# Tuning an antibody Fv against a DUF5615 family PIN-like protein

The target was a DUF5615 family PIN-like protein from Haliscomenobacteraceae, possibly one domain of it: MKFIIDAHLPKVVCTYFIELGHEAIHTSDLMLGNKTTDQDITKTADEENAVVISKDSDFYHSFLLFRKPPKLILVKVGNMKLAEVKALFHREAGQLLDLLGNHDLIELHKDQIIAID

The starting Fv was: VH: QVQLVQSGAEVKKPGASVKVSCKAFGYTFLKHNIHWVRQAPGQGLEWVGWIDPDLDITKYAQKFQGRVTMTRDTSISTAYMELSRLRSDDTAVYYCAREEQEGFPRWFDVWGQGTMVTVSS VL: DIQMTQSPSSVSASVGDRVTIACRASQDVSNYLNWYQQRPGKAPQLLIYAASKLQSGVPSRFSGSGSGTDFTLTINSLQPEDFATYYCQQHRNNLWTFGGGTKLEIK

The site spanned the target's strands around K2 to I4 and H22 to I25, together with nearby helices and loops. Below, antibody residues carry H: or L: for the heavy or light chain, numbered sequentially along each, and target residues have no prefix. Nothing was assayed, so every structure and binding effect here is a model's prediction. Each design was built on the best one so far, called the baseline.

## 1. Positions H:57 and L:32

Relative to the starting baseline, I to R at position H:57 plus Y to S at position L:32 made the Fv a far poorer predicted binder. H:I57 in CDR-H2 had rested against T15, and L:Y32 in CDR-L1 had hydrogen-bonded to K2 and E23. The mutant could not be placed reliably on the target, and either mutation might have been responsible.

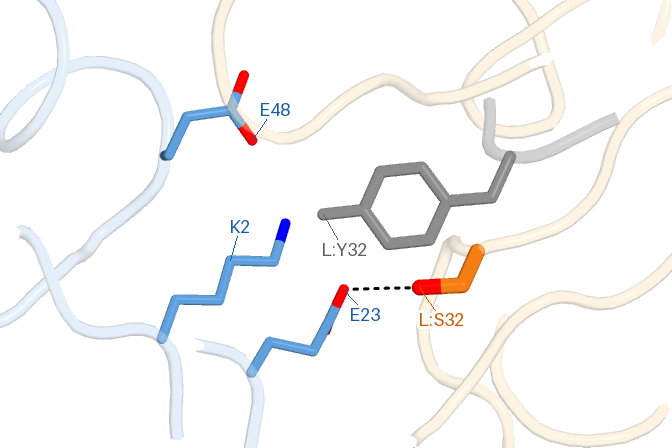
Y to S at position L:32, with the old side chain gray, the new one orange, and target residues K2, E23 and E48 blue. Each close-up shows one of several predicted models, with close polar atoms joined by dashes; the text follows the consensus of the predictions, so the two can differ.

## 2. Position L:32

Carrying only Y to I at position L:32, the Fv was severely impaired in predicted binding against the baseline. Again no dependable pose emerged. Isoleucine has neither the ring nor the hydroxyl of tyrosine, so it probably could not replace the polar links to K2 and E23.

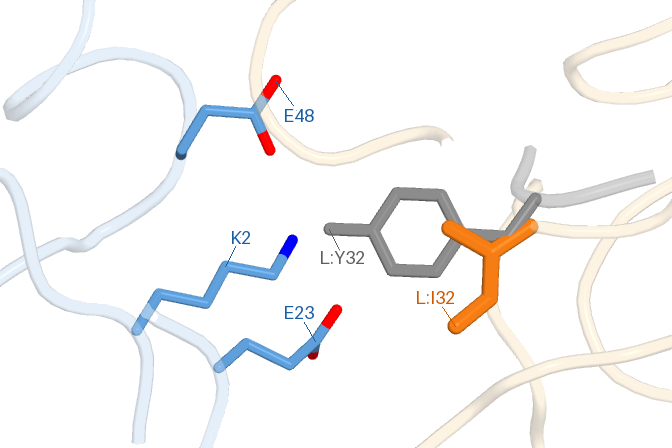
Y to I at position L:32, beside target residues K2, E23 and E48.

## 3. Position H:57

In modelled binding, I to L at position H:57 made the Fv superior to the baseline. Isoleucine had touched only T15, whereas leucine also reached I18 and E19 along the same helix. Moving the branch point farther from the backbone apparently let a side chain of equal size cover more of that surface. This design became the baseline.

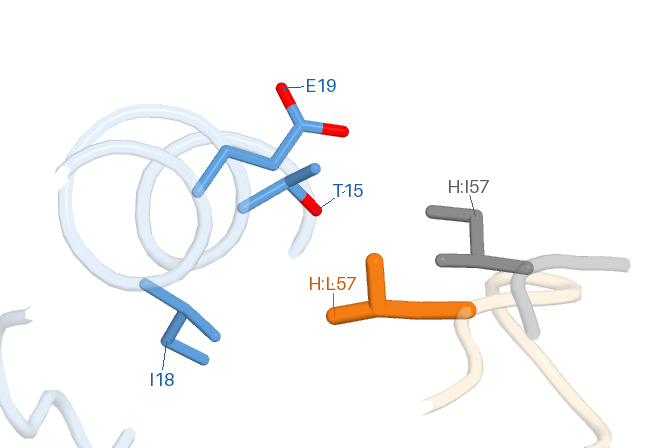
I to L at position H:57, with target residues T15, I18 and E19.

## 4. Positions H:101 and L:96

Q to K at position H:101 with W to F at position L:96 gave a better predicted binder than the baseline. In CDR-H3, glutamine had leaned on D29, and lysine kept that contact while adding a salt bridge. Position L:96 in CDR-L3 had no lasting target contact either way. Nearby, L:N94 gained a hydrogen bond to the H22 backbone, while L:N93 lost its backbone bond to E23.

The new charge pair seemed the likeliest explanation, but neither mutation was tested alone. Both were carried forward.

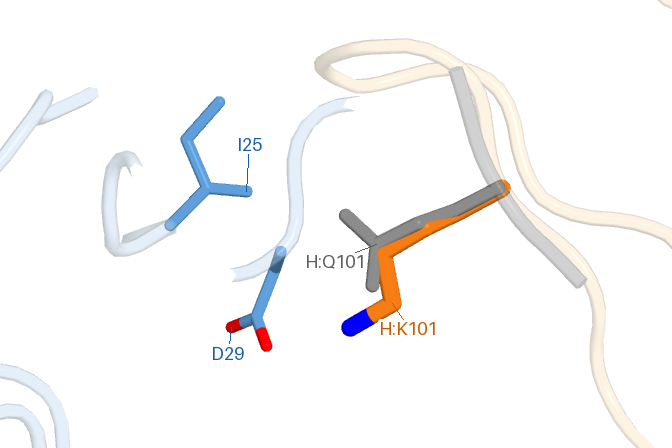
Q to K at position H:101, near target residues I25 and D29.

## 5. Positions H:55 and H:104

With L to V at position H:55 and F to Q at position H:104, computed binding fell far below the baseline. H:L55 in CDR-H2 had lain against K11 and V12, while H:F104 in CDR-H3 had nestled among K2, I4, E23, I25, E48 and A50. No convincing complex was found. A polar amide plausibly suited the ring's site poorly, although shortening H:55 may also have hurt.

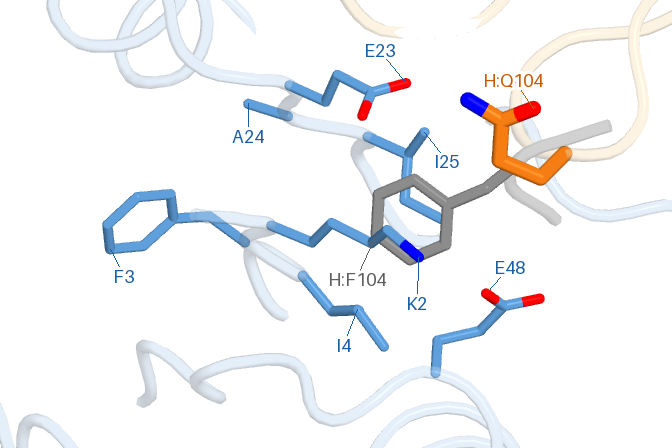
F to Q at position H:104, overlaid on the earlier pose among target residues including K2, I4, E23 and I25.

## 6. Positions H:57 and H:107

In expected binding, L to V at position H:57 and W to Y at position H:107 left the Fv inferior to the baseline. Valine held on to T15 but lost leucine's contact with I18, which fitted the idea that reach mattered here. H:107 in CDR-H3 made no consistent target contact before or after, though an effect on loop shape remained possible. The L:N93 backbone bond to E23 returned without rescuing the design.

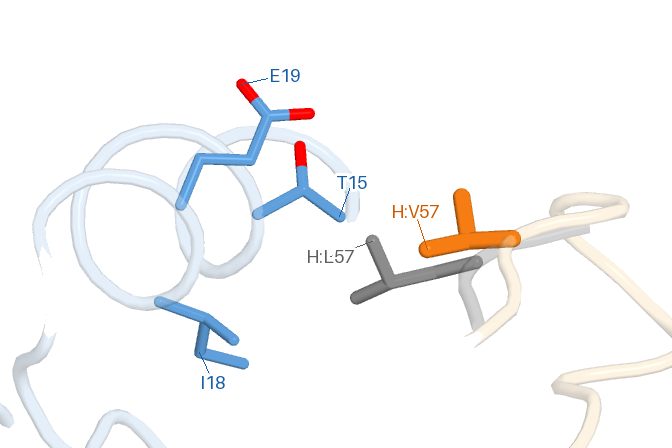
L to V at position H:57, with target residues T15, I18 and E19.

## 7. Position L:93

Relative to the baseline, N to R at position L:93 gave a roughly equivalent predicted binder. This CDR-L3 asparagine had only grazed G21 and E23. Arginine hydrogen-bonded to E23 through its own backbone, so its positive side chain apparently added little. The baseline kept asparagine.

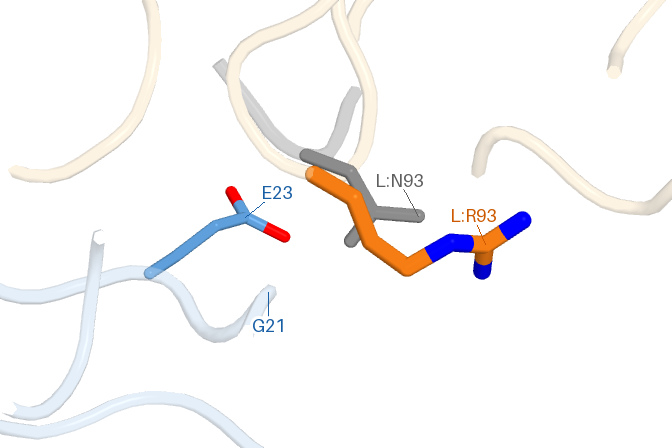
N to R at position L:93, near target residues G21 and E23.

## 8. Position L:93

Carrying N to K at position L:93, the Fv was essentially unchanged from the baseline in modelled binding. Lysine replaced the same glancing contacts with the same backbone bond to E23. Neither basic residue formed a salt bridge, suggesting that merely sitting near an acid was not enough. This mutation was also left behind.

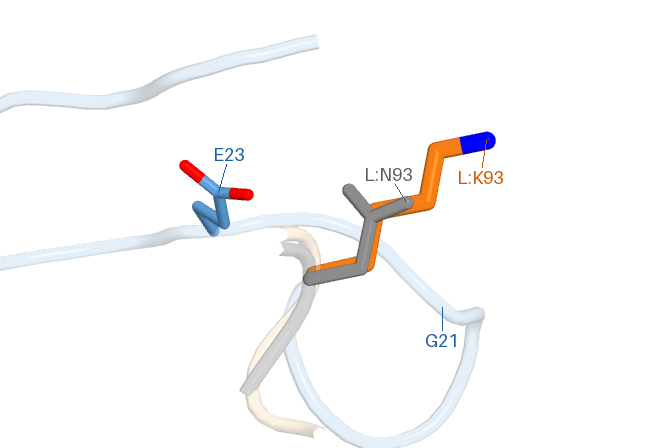
N to K at position L:93, near target residues G21 and E23.

## 9. Position H:104

In predicted binding, F to L at position H:104 made the Fv far inferior to the baseline. Leucine still met K2, I25 and E48 but lost I4, E23 and A50. As a single mutation, this was informative: hydrophobic character alone seemed insufficient, and the site probably needed the breadth of a flat ring.

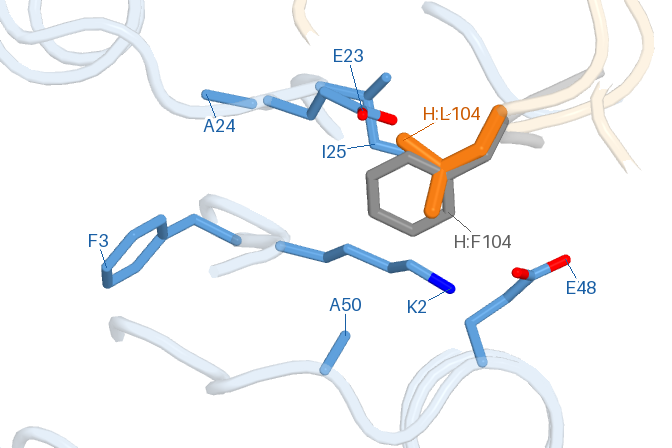
F to L at position H:104, among target residues including K2, E23, I25, E48 and A50.

## 10. Position H:52

D to I at position H:52 produced a far poorer computed binder than the baseline. The CDR-H2 aspartate had formed a salt bridge with K11, whereas isoleucine found no stable partner. H:L55 also lost contact with K11 and L:N94 lost its bond to H22, although L:N93 regained its backbone bond to E23. The charge pair may therefore have helped position the wider interface.

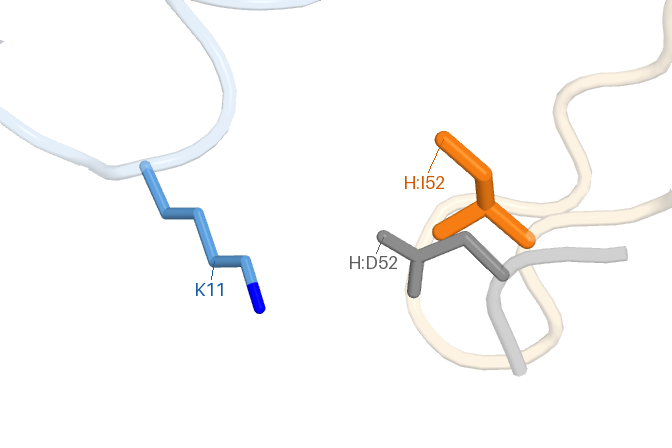
D to I at position H:52, beside target residue K11.

## 11. Position H:104

With F to Y at position H:104, the Fv was heavily impaired in predicted binding compared with the baseline. Adding just a hydroxyl left it without a trustworthy pose. The space around I4, I25 and A50 may have offered that group no room or no bonding partner, though there were no new contacts to confirm this.

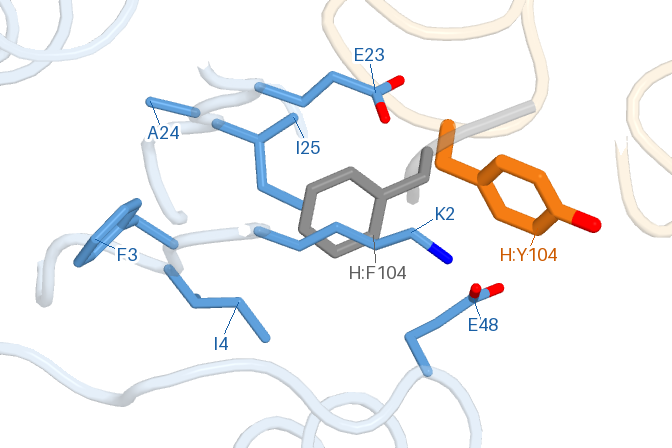
F to Y at position H:104, overlaid on the earlier pose near target residues including K2, I4, I25 and E48.

## 12. Positions H:52 and H:104

In modelled binding, D to E at position H:52 plus F to P at position H:104 was far inferior to the baseline. The Fv had no well-defined placement. Proline removed the ring that had covered the target's strands and probably constrained CDR-H3. Glutamate retained the charge that had paired with K11, but its extra length could not be judged separately.

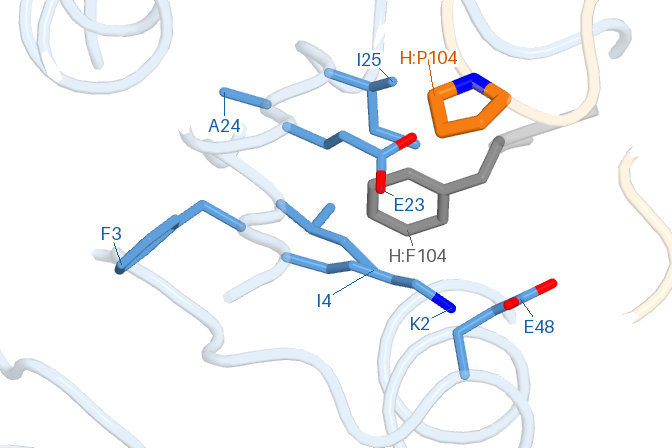
F to P at position H:104, overlaid on the earlier pose near target residues including K2, I4, E23 and I25.

## 13. Position H:103

Relative to the baseline, G to Y at position H:103 made the Fv a better predicted binder. This CDR-H3 glycine had scarcely brushed I25 and L30. Tyrosine settled against I4, I25, L30, D40 and T44 and hydrogen-bonded to D40, apparently filling unused hydrophobic space while satisfying its polar edge.

H:F104 also picked up F3, and H:K31 gained a hydrogen bond to the S28 backbone. H:D52 came close to the similarly charged D29, a possible cost. This design became the baseline.

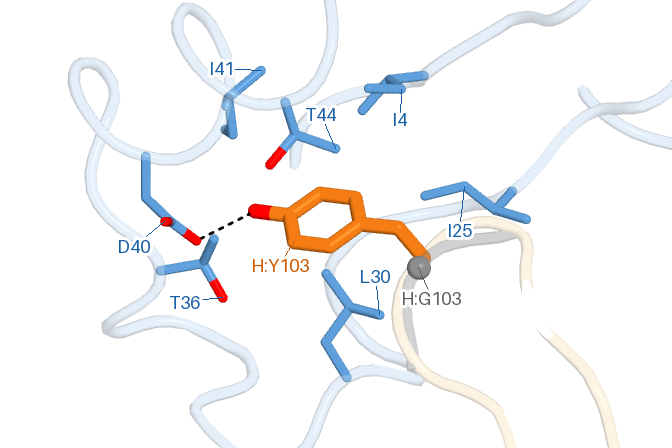
G to Y at position H:103, among target residues including I4, I25, L30, D40 and T44.

## 14. Positions H:52 and H:103

Carrying D to N at position H:52 and Y to F at position H:103, the Fv was impaired in expected binding relative to the baseline. Asparagine only skimmed D29, removing the like-charge pairing but sacrificing the K11 salt bridge. Phenylalanine kept tyrosine's packing and added T36 and I41, yet lost the hydrogen bond to D40.

Elsewhere, H:E100 met M31, H:K101 met L30 and H:F104 met T44, while H:K31 lost its bond to S28. Extra packing seemingly failed to repay the polar losses, though the two mutations' shares were unresolved.

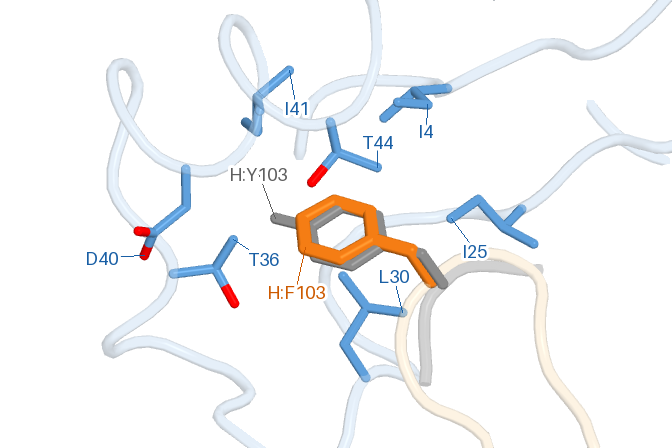
Y to F at position H:103, among target residues including I25, L30, T36, D40 and I41.

## 15. Positions H:103 and H:104

In computed binding, Y to W at position H:103 and F to W at position H:104 made the Fv inferior to the baseline. H:W103 extended its packing to T36 and I41 but made no hydrogen bond to D40. H:W104 touched the same residues as phenylalanine had. The missing bond or crowding between larger rings could have explained the drop, and the contacts did not settle which.

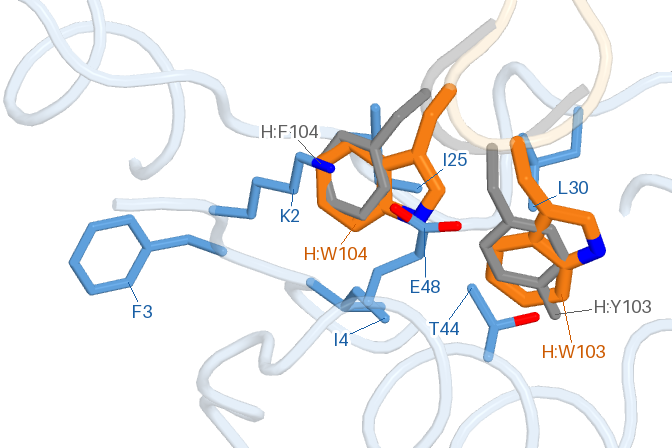
Y to W at position H:103 and F to W at position H:104, with target residues including K2, I4, I25, L30 and T44.

## 16. Position H:104

F to E at position H:104 yielded a far poorer predicted binder than the baseline, with no credible bound pose. Glutamate removed the ring from I4 and I25 and would have put a negative charge near E23 and E48, probably combining lost packing with repulsion.

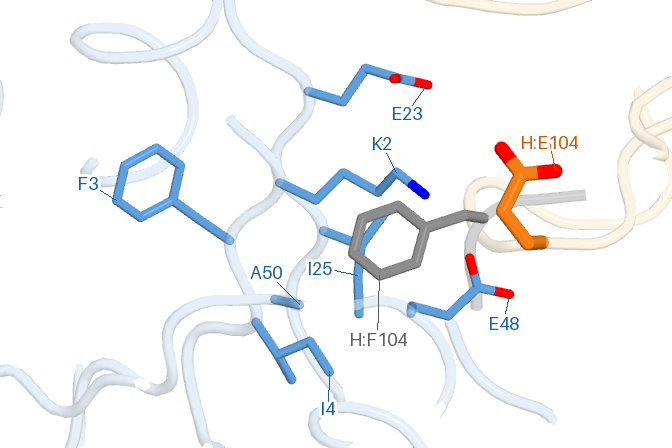
F to E at position H:104, overlaid on the earlier pose near target residues including I4, E23, I25 and E48.

## The best design and what the target favored

Design 13 was the best overall, with predicted binding far above the start. It carried I to L at position H:57, Q to K at position H:101, G to Y at position H:103 and W to F at position L:96.

Its sequence was: VH: QVQLVQSGAEVKKPGASVKVSCKAFGYTFLKHNIHWVRQAPGQGLEWVGWIDPDLDLTKYAQKFQGRVTMTRDTSISTAYMELSRLRSDDTAVYYCAREEKEYFPRWFDVWGQGTMVTVSS VL: DIQMTQSPSSVSASVGDRVTIACRASQDVSNYLNWYQQRPGKAPQLLIYAASKLQSGVPSRFSGSGSGTDFTLTINSLQPEDFATYYCQQHRNNLFTFGGGTKLEIK

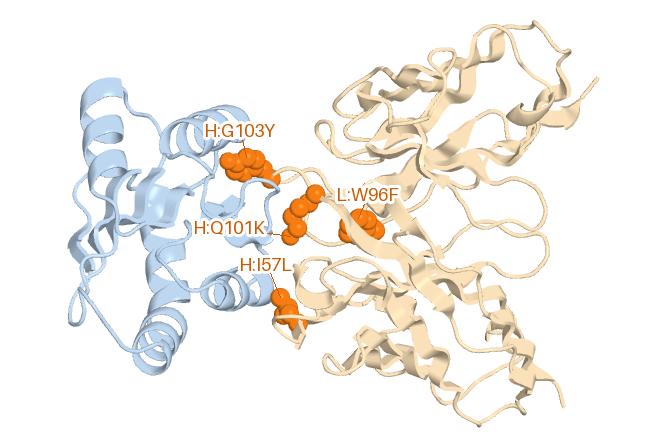
The whole final complex, with the target pale blue, the Fv pale orange, and side chains that differ from the start as orange spheres.

The predictions favored an interface built around neighboring CDR-H3 rings with different jobs. At H:104 they preferred phenylalanine against I4, I25 and their neighbors. At H:103 they preferred tyrosine, which combined packing with a hydrogen bond to D40.

Around those rings, they favored leucine at H:57 reaching T15 and I18, aspartate at H:52 pairing with K11, and tyrosine at L:32, which bonded to K2 and E48 in the final complex. H:D54 and H:L55 also engaged K11. Lysine at H:101 opposite D29 belonged to the favored set, although its benefit was never separated from the mutation at L:96.

The predictions argued most clearly against leucine, tyrosine or glutamate at H:104 and isoleucine at H:52 or L:32, while positive charge at L:93 bought nothing. Designs that gained packing but gave up the bond to D40 also fared worse, so the favored approach was to fill the hydrophobic surface while keeping its polar partners satisfied.